Substitutions in a minibinder against a Moraxellaceae META domain-containing protein

The binder covered a helical stretch and neighboring loops of a META domain-containing protein from Moraxellaceae. On this surface, methionine, leucine and isoleucine side chains lay among polar groups, including a histidine, an aspartate and a glutamate.

Target sequence: MKHYWVWMLLPFCLWSCSTERTLTVKKPIPSAVPPVKARVMQVGEPTTTSEIKVYGYIPDSFENSAWQFMQVNGHRLATGDLAPVIRFTYGQLSGTTGCNVYNARYHRDGLWLNVFALKMGIQPCDSLLEQQMLIHTAISQVRSVRIIQSNNYLALLDANNKLLAELKPVKVKEGS

The starting 80-residue minibinder, which served as the first lead: DEKEEAIEKFINLGLNFLESLMNEQGWGDLYSVEVAYTKDGDLYYNVEVSPDIPEEGKEFLKNFFRSFKKSVKKFVKRLQ

Co-folded model of the target and the binder:
Amino acid sequence: MKHYWVWMLLPFCLWSCSTERTLTVKKPIPSAVPPVKARVMQVGEPTTTSEIKVYGYIPDSFENSAWQFMQVNGHRLATGDLAPVIRFTYGQLSGTTGCNVYNARYHRDGLWLNVFALKMGIQPCDSLLEQQMLIHTAISQVRSVRIIQSNNYLALLDANNKLLAELKPVKVKEGS
Amino acid sequence: DEKEEAIEKFINLGLNFLESLMNEQGWGDLYSVEVAYTKDGDLYYNVEVSPDIPEEGKEFLKNFFRSFKKSVKKFVKRLQ
């Protein structure tokens, strides 16, 4: 008796506000023309700040390390109990977006990082939706890593060496 | 023009995120969506789902668009 979900038929009948634009995402149907897929988002906004970042070597302890996302694409993320985190554990990565857990596998070769098999939870994420979207984008687009020598933050870089995210180190929790 | 371009990029970010999550669940072929927006950041959407989608998938889509509508409005306010 809980099948009252009719929101999927919401009308566009309140058109009196302003001129509307339609952006349609259609799922693939067998056809001669493939539908629009996810694009490579190589959006490079020139930084307005001139900061020199000196990158250090990636220590072997990276393979058992934990980090808190401080910013993604210039957007500061939540701190405290809602802080998004990532843990690397010998080819497995996992973490939270602040509301959903996620996991993936990774392969690292020096500075290069290949992440695959990403799966993220689908719990409601109301006020943290944008944070979750940013984290998913950063994990999906990362191709290399750096350590910023001045503060030991982890930098995630995309395929064009553009900064995706900065993360501060956090203590690795000892298992029982 | 630049404002509208930014709005469309943000909407595409959310729709690409949605597509990724639906694909991760194996529901990528079980929905379609059409969106419309105003320059003031009001988002309207029509979502169609296959009968094969589980109830969890319907709940996710409902919750996503409810939150995303708010996120688009908030994003547009920041562009001012």

All structures and changes in binding described here came from computation, not measurement.

The first variant, F10R/N16D/S20F, was predicted to hold the target far more weakly than the starting design. Binder Phe10, on the first helix, had rested against target Glu130 and Met133, while Ser20 grazed target His136 and binder Asn16 had no steady partner. The variant could not be placed reliably. Losing the aromatic ring at position 10 may have hurt, but that substitution was not isolated.

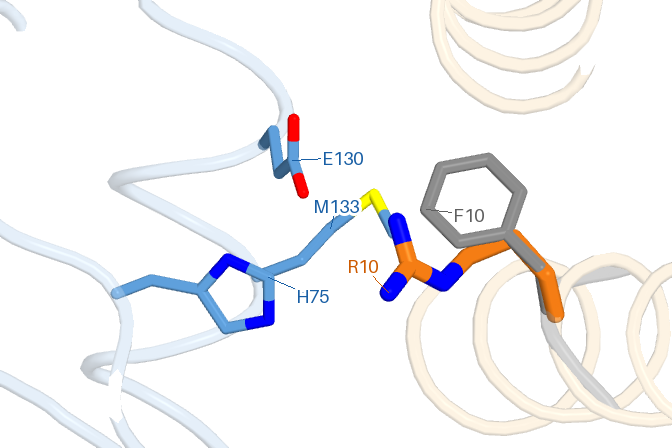
F10R near target His75, Glu130 and Met133, with the old side chain gray, the new one orange and target residues blue. Throughout, dashed lines are the polar contacts of just the one model drawn; the text goes by what most predictions agree on, which may be fewer bonds.

For K9E/N46D/N63R, predicted binding stayed about the same, and the lead was kept. In a shifted pose, binder Glu9 brushed target Val36, Lys37 and Arg39, position 46 lost target Phe12, and binder Leu13 gained target Thr137. Binder Arg63 lay against target Pro124, as the asparagine had.

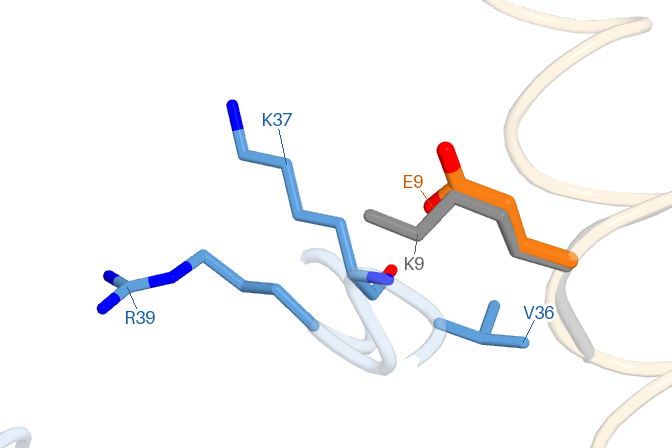
K9E with target Val36, Lys37 and Arg39.

S20Y/E24A/L61F severely impaired predicted binding and gave no trustworthy pose. Binder Glu24 had hydrogen-bonded to target His136 and the backbone of Met120. An alanine side chain can make neither bond, a plausible cost, although the bulkier binder Tyr20 or Phe61 could also have contributed.

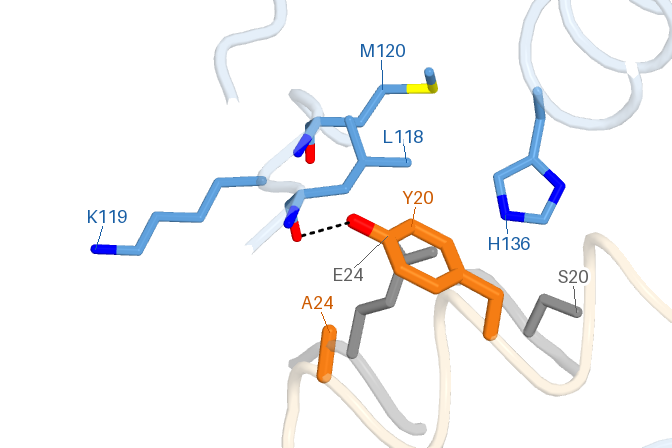
E24A and S20Y with target Leu118, Lys119, Met120 and His136.

In modelled binding, E19D/E24Q/N46K was impaired, and its placement was uncertain. Glutamine kept the length of binder Glu24 but removed its charge, while lysine replaced the strand residue that had touched target Phe12. Binder position 19 had lacked a steady contact. The cause remained unresolved.

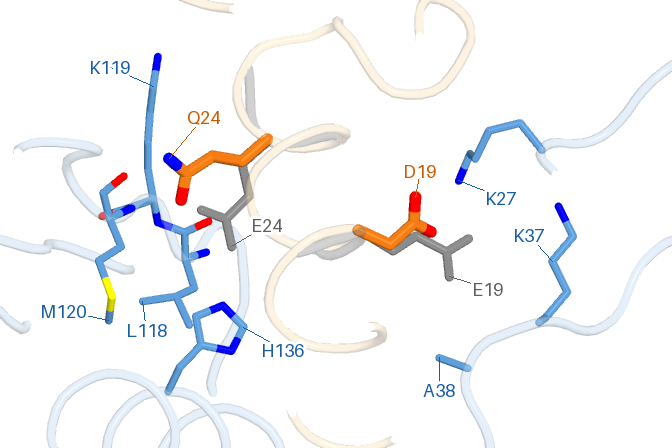
E24Q and E19D with target Lys27, Lys37, Ala38, Leu118, Lys119, Met120 and His136.

E19W/V33M/S67H was computed to be strongly unfavorable, with no dependable pose. Of the replaced binder residues, only Ser67 on the second helix had engaged the target, through a hydrogen bond to its Asp126. A histidine ring may not have fitted where the small hydroxyl did, though the other substitutions could not be excluded.

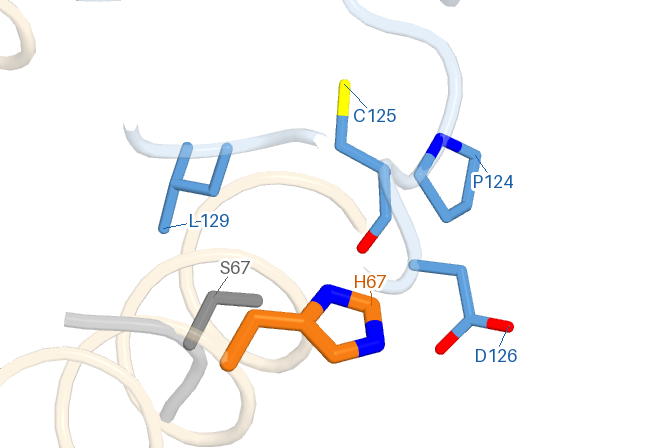
S67H with target Pro124, Cys125, Asp126 and Leu129.

With E8S/F10Y/E59S, the target was expected to be held far more tightly, and this variant became the current lead. Binder Tyr10 preserved the ring's packing against target Glu130 and Met133 and added a hydroxyl capable of hydrogen bonding. As the pose moved, binder position 8 traded a glancing contact with target Arg21 for others with Val40 and Met41, while position 59 stayed out of contact. These modest differences did not explain so large a gain.

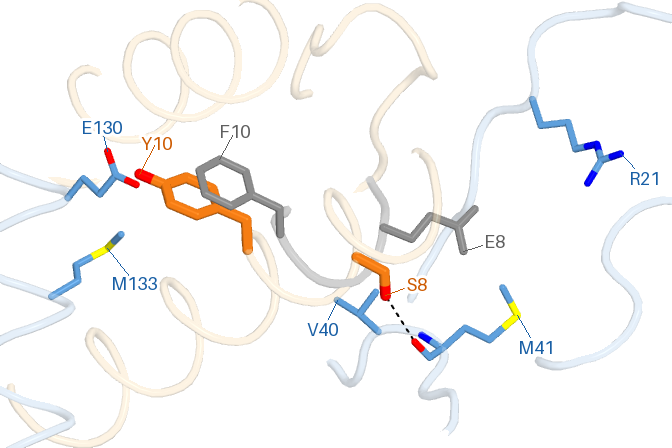
F10Y and E8S with target Arg21, Val40, Met41, Glu130 and Met133.

G14Y/S71D improved predicted binding and was carried forward. Binder Gly14 had scarcely reached target Met133, whereas tyrosine lay across Leu129, Glu130 and Met133, plausibly filling space that glycine left empty. Binder position 71 still only grazed the target. In the adjusted pose, binder Tyr10 exchanged its packing for a hydrogen bond to target Glu130, and binder Leu21 moved from target His136 to Met120.

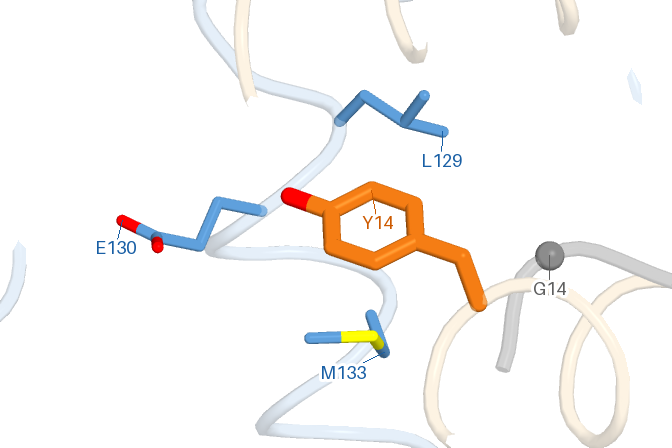
G14Y with target Leu129, Glu130 and Met133.

Binding-wise, L13F/Q25F/F64W was predicted to be greatly impaired. Binder Leu13, Gln25 and Phe64 had already rested on target Met133, Ile122 and Leu129, respectively. Enlarging all three may have crowded the interface, but no reliable pose was available to show it.

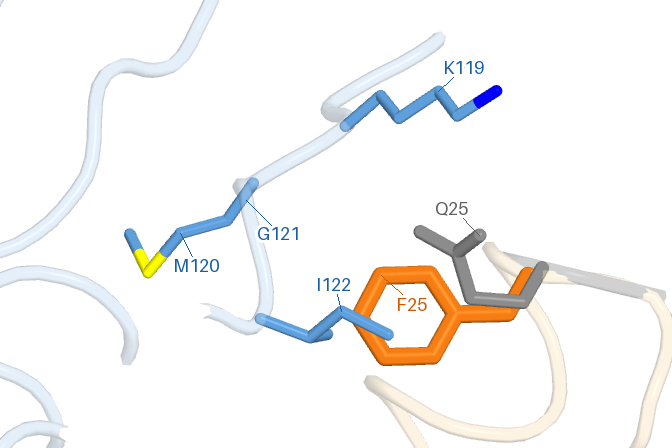
Q25F with target Lys119, Met120, Gly121 and Ile122.

E24Q/E34R was strongly unfavorable in the prediction and left the binder's position unsettled. Binder Glu24 had lain against target Leu118 and Lys119 while hydrogen-bonding to His136 and the Met120 backbone. Binder Glu34, on the first strand, had only skimmed target Leu23, Thr24 and Val25. Disturbing the better-connected position 24 seemed the likelier cause in this lead.

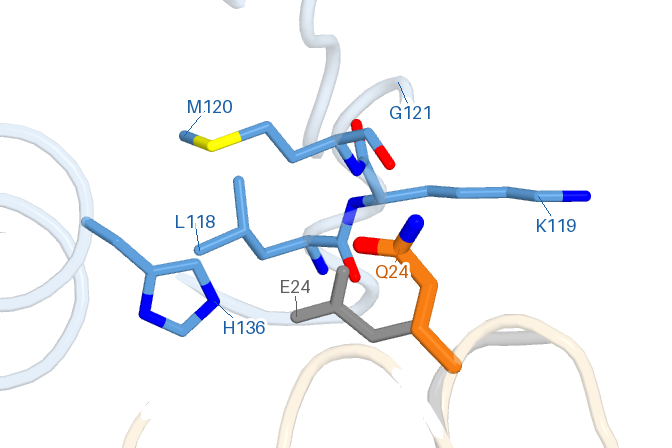
E24Q with target Leu118, Lys119, Met120, Gly121 and His136.

Had Y14N/E24V/F68I been adopted, the predicted hold on the target would have been far weaker. It removed the binder's tyrosine ring over target Leu129, Glu130 and Met133, the side-chain hydrogen bonds of binder position 24, and a phenylalanine that grazed target Leu129. No convincing pose emerged, and the losses could not be separated.

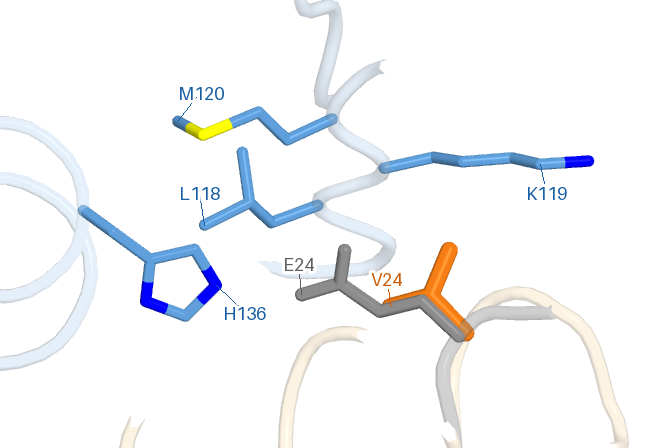
E24V with target Leu118, Lys119, Met120 and His136.

For N12Y/K39L/Y44M, computed binding was essentially unchanged, so the current lead stood. The pose shifted, but binder Tyr12 only brushed target Leu23 and Thr24. Binder positions 39 and 44 had no lasting contact before or after, consistent with the neutral result.

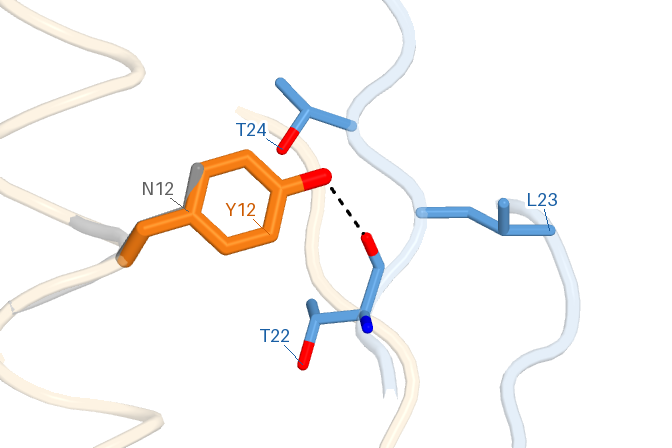
N12Y with target Thr22, Leu23 and Thr24.

S8D/S20F/E24Q improved modelled binding and became the current lead. Where serine had hardly reached target His136, binder Phe20 covered target Leu118, Met120 and His136. Binder Gln24 kept its contact with target Lys119 and its bond to the Met120 backbone, but lost Leu118 and the His136 bond. Binder Asp8 met target Leu23. The pose also changed, bringing binder Leu15, Phe17 and Leu21 onto target Val25, Leu129 and Ile122, respectively, and loosening the contacts of binder Glu56 and Asn63. The new ring may have compensated for the lost bond. Both S20F and E24Q had appeared in poorer variants, so their value probably depended on the accompanying residues.

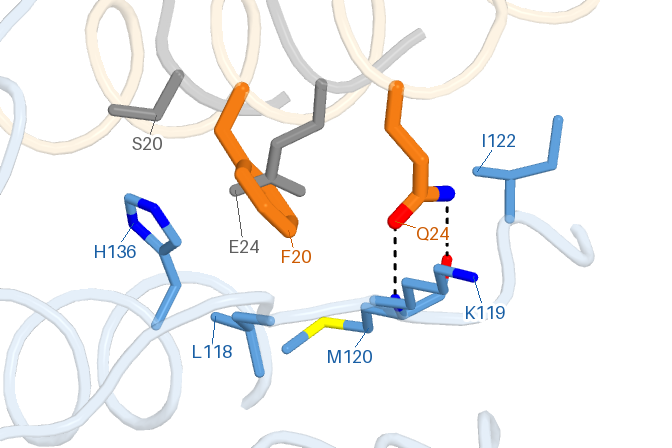
E24Q and S20F with target Leu118, Lys119, Met120, Ile122 and His136.

In predicted binding, Y10R/N16D/E34R was severely impaired, with no credible placement. Binder Tyr10 had packed against and hydrogen-bonded to target Glu130, binder Glu34 had rested on target Thr24, and binder Asn16 had made only light contacts. Arginine might seem a natural partner for glutamate, yet both variants with Arg10 fared badly. Both also carried N16D, which left the cause ambiguous.

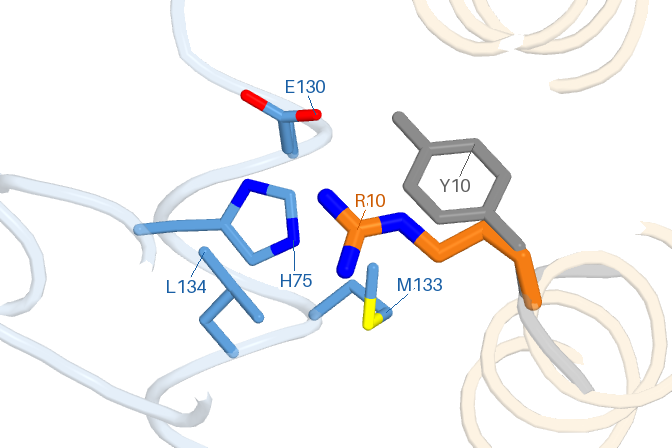
Y10R with target His75, Glu130, Met133 and Leu134.

D8Y/F20N/E34G was computed to be highly unfavorable. Binder Asn20 retained target His136 but lost Leu118 and Met120, suggesting that a small polar group could not cover this hydrophobic patch. Binder positions 8, 15, 34, 36 and 37 also lost packing along target Thr22 to Val25 in the altered pose, although binder Asn63 regained target Pro124.

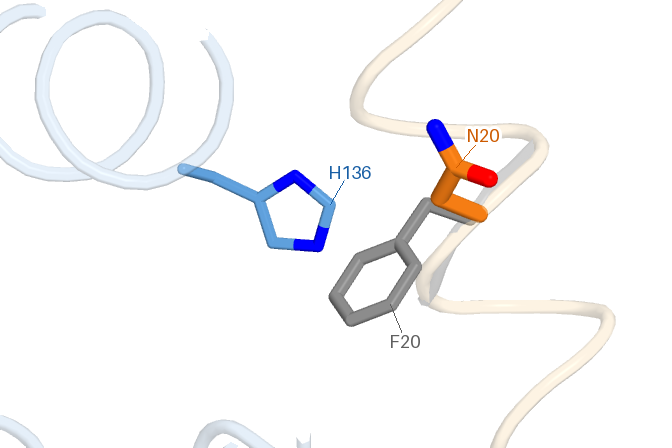
F20N with target His136.

With N12F/F20V/N63L, the target was expected to be held much more weakly. Binder Val20 likewise reached only target His136, so hydrophobic character without reach appeared insufficient. The pose moved, and binder Tyr37 and Phe75 lost target Leu23 and His75. Packing by binder Phe12 on target Leu23 and binder Leu63 on target Pro124 did not compensate, nor did a salt bridge from binder Lys70 to target Asp126.

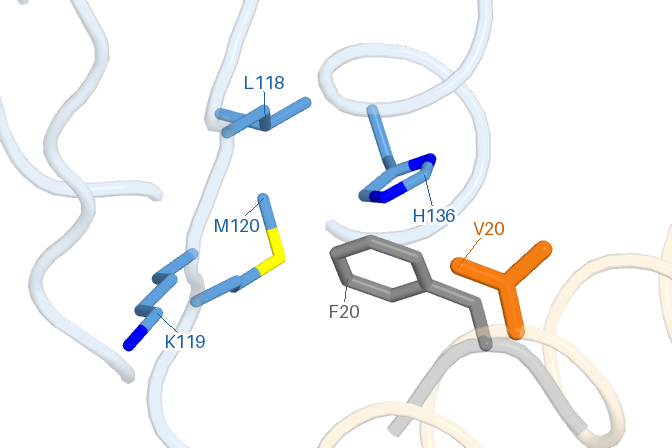
F20V with target Leu118, Lys119, Met120 and His136.

For N12E/E34R/V49P, predicted binding improved, and the variant became the current lead. The contacts offered no explanation: none of the new side chains steadily touched the target, and binder positions 34 and 36 lost their packing on target Thr24 and Thr22. E34R, earlier part of two poor variants, was evidently tolerated here.

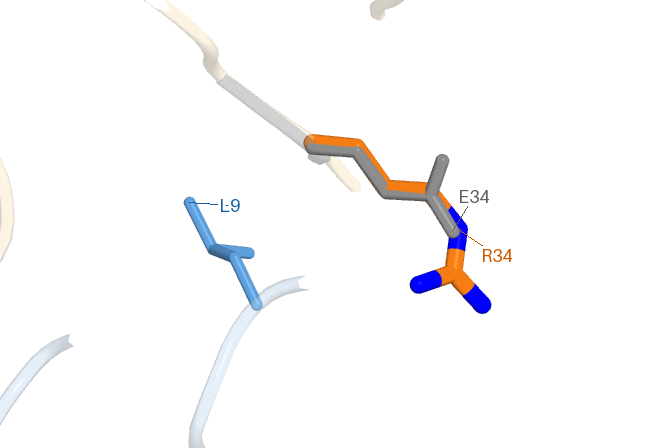
E34R with target Leu9.

R34M/A36E/E56Q made little difference to predicted binding and was not retained. Although the pose shifted, binder Met34 and Glu36 had no steady partners, and binder Gln56 skimmed target Ile122 as glutamate had. All three positions appeared peripheral.

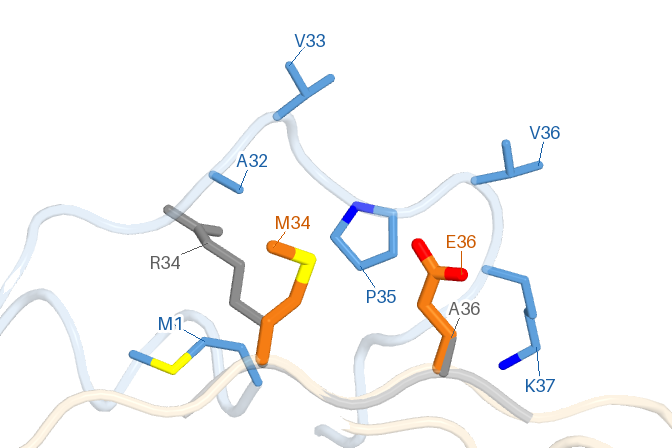
R34M and A36E with target Met1, Ala32, Val33, Pro35, Val36 and Lys37.

The best design was therefore the lead obtained with N12E/E34R/V49P, which differed from the start by E8D/F10Y/N12E/G14Y/S20F/E24Q/E34R/V49P/E59S/S71D. It was predicted to bind far better than the starting design, through a confidently modelled interface.

Final sequence: DEKEEAIDKYIELYLNFLEFLMNQQGWGDLYSVRVAYTKDGDLYYNVEPSPDIPEEGKSFLKNFFRSFKKDVKKFVKRLQ

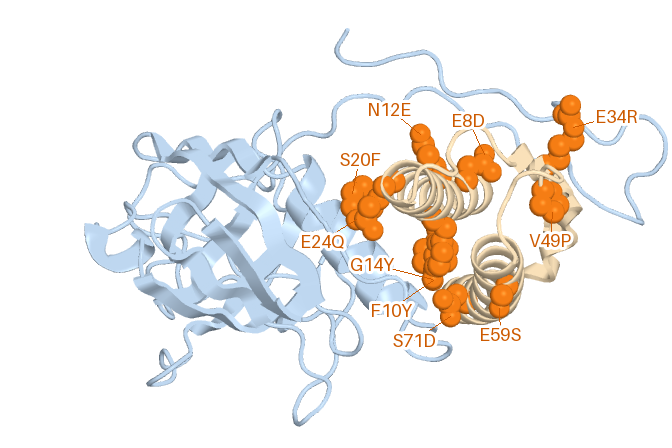
The whole final complex, with the target pale blue, the binder pale orange and side chains that differ from the start as orange spheres.

Overall, the predictions favored an aromatic and aliphatic face on the binder's first helix. Leu13, Tyr14 and Phe17 gathered around target Met133, with the two rings extending to target Leu129, and a large ring at binder position 20 spanned target Leu118, Met120 and His136. Binder Leu21, Gln25, Trp27 and Phe60 surrounded target Ile122. Binder Ile11 and Val35 met target Leu23, while binder Phe64 and Phe75 rested on target Leu129 and His75.

Around this packing, the favored design supplied polar partners. Target Glu130 received a hydrogen bond from binder Tyr10, a salt bridge from Arg78 and a bond to its backbone from Asp71. Target Asp126 paired with binder Arg66 and Ser67, and the target's Met120 backbone with binder position 24, either as glutamate or, alongside Phe20, as glutamine. The predictions disfavored variants that shortened binder positions 14, 20 or 24, put arginine at 10 with aspartate at 16, or enlarged the already engaged residues at 13, 25, 64 and 67. Because substitutions always came in groups, these preferences for individual positions remained inferences.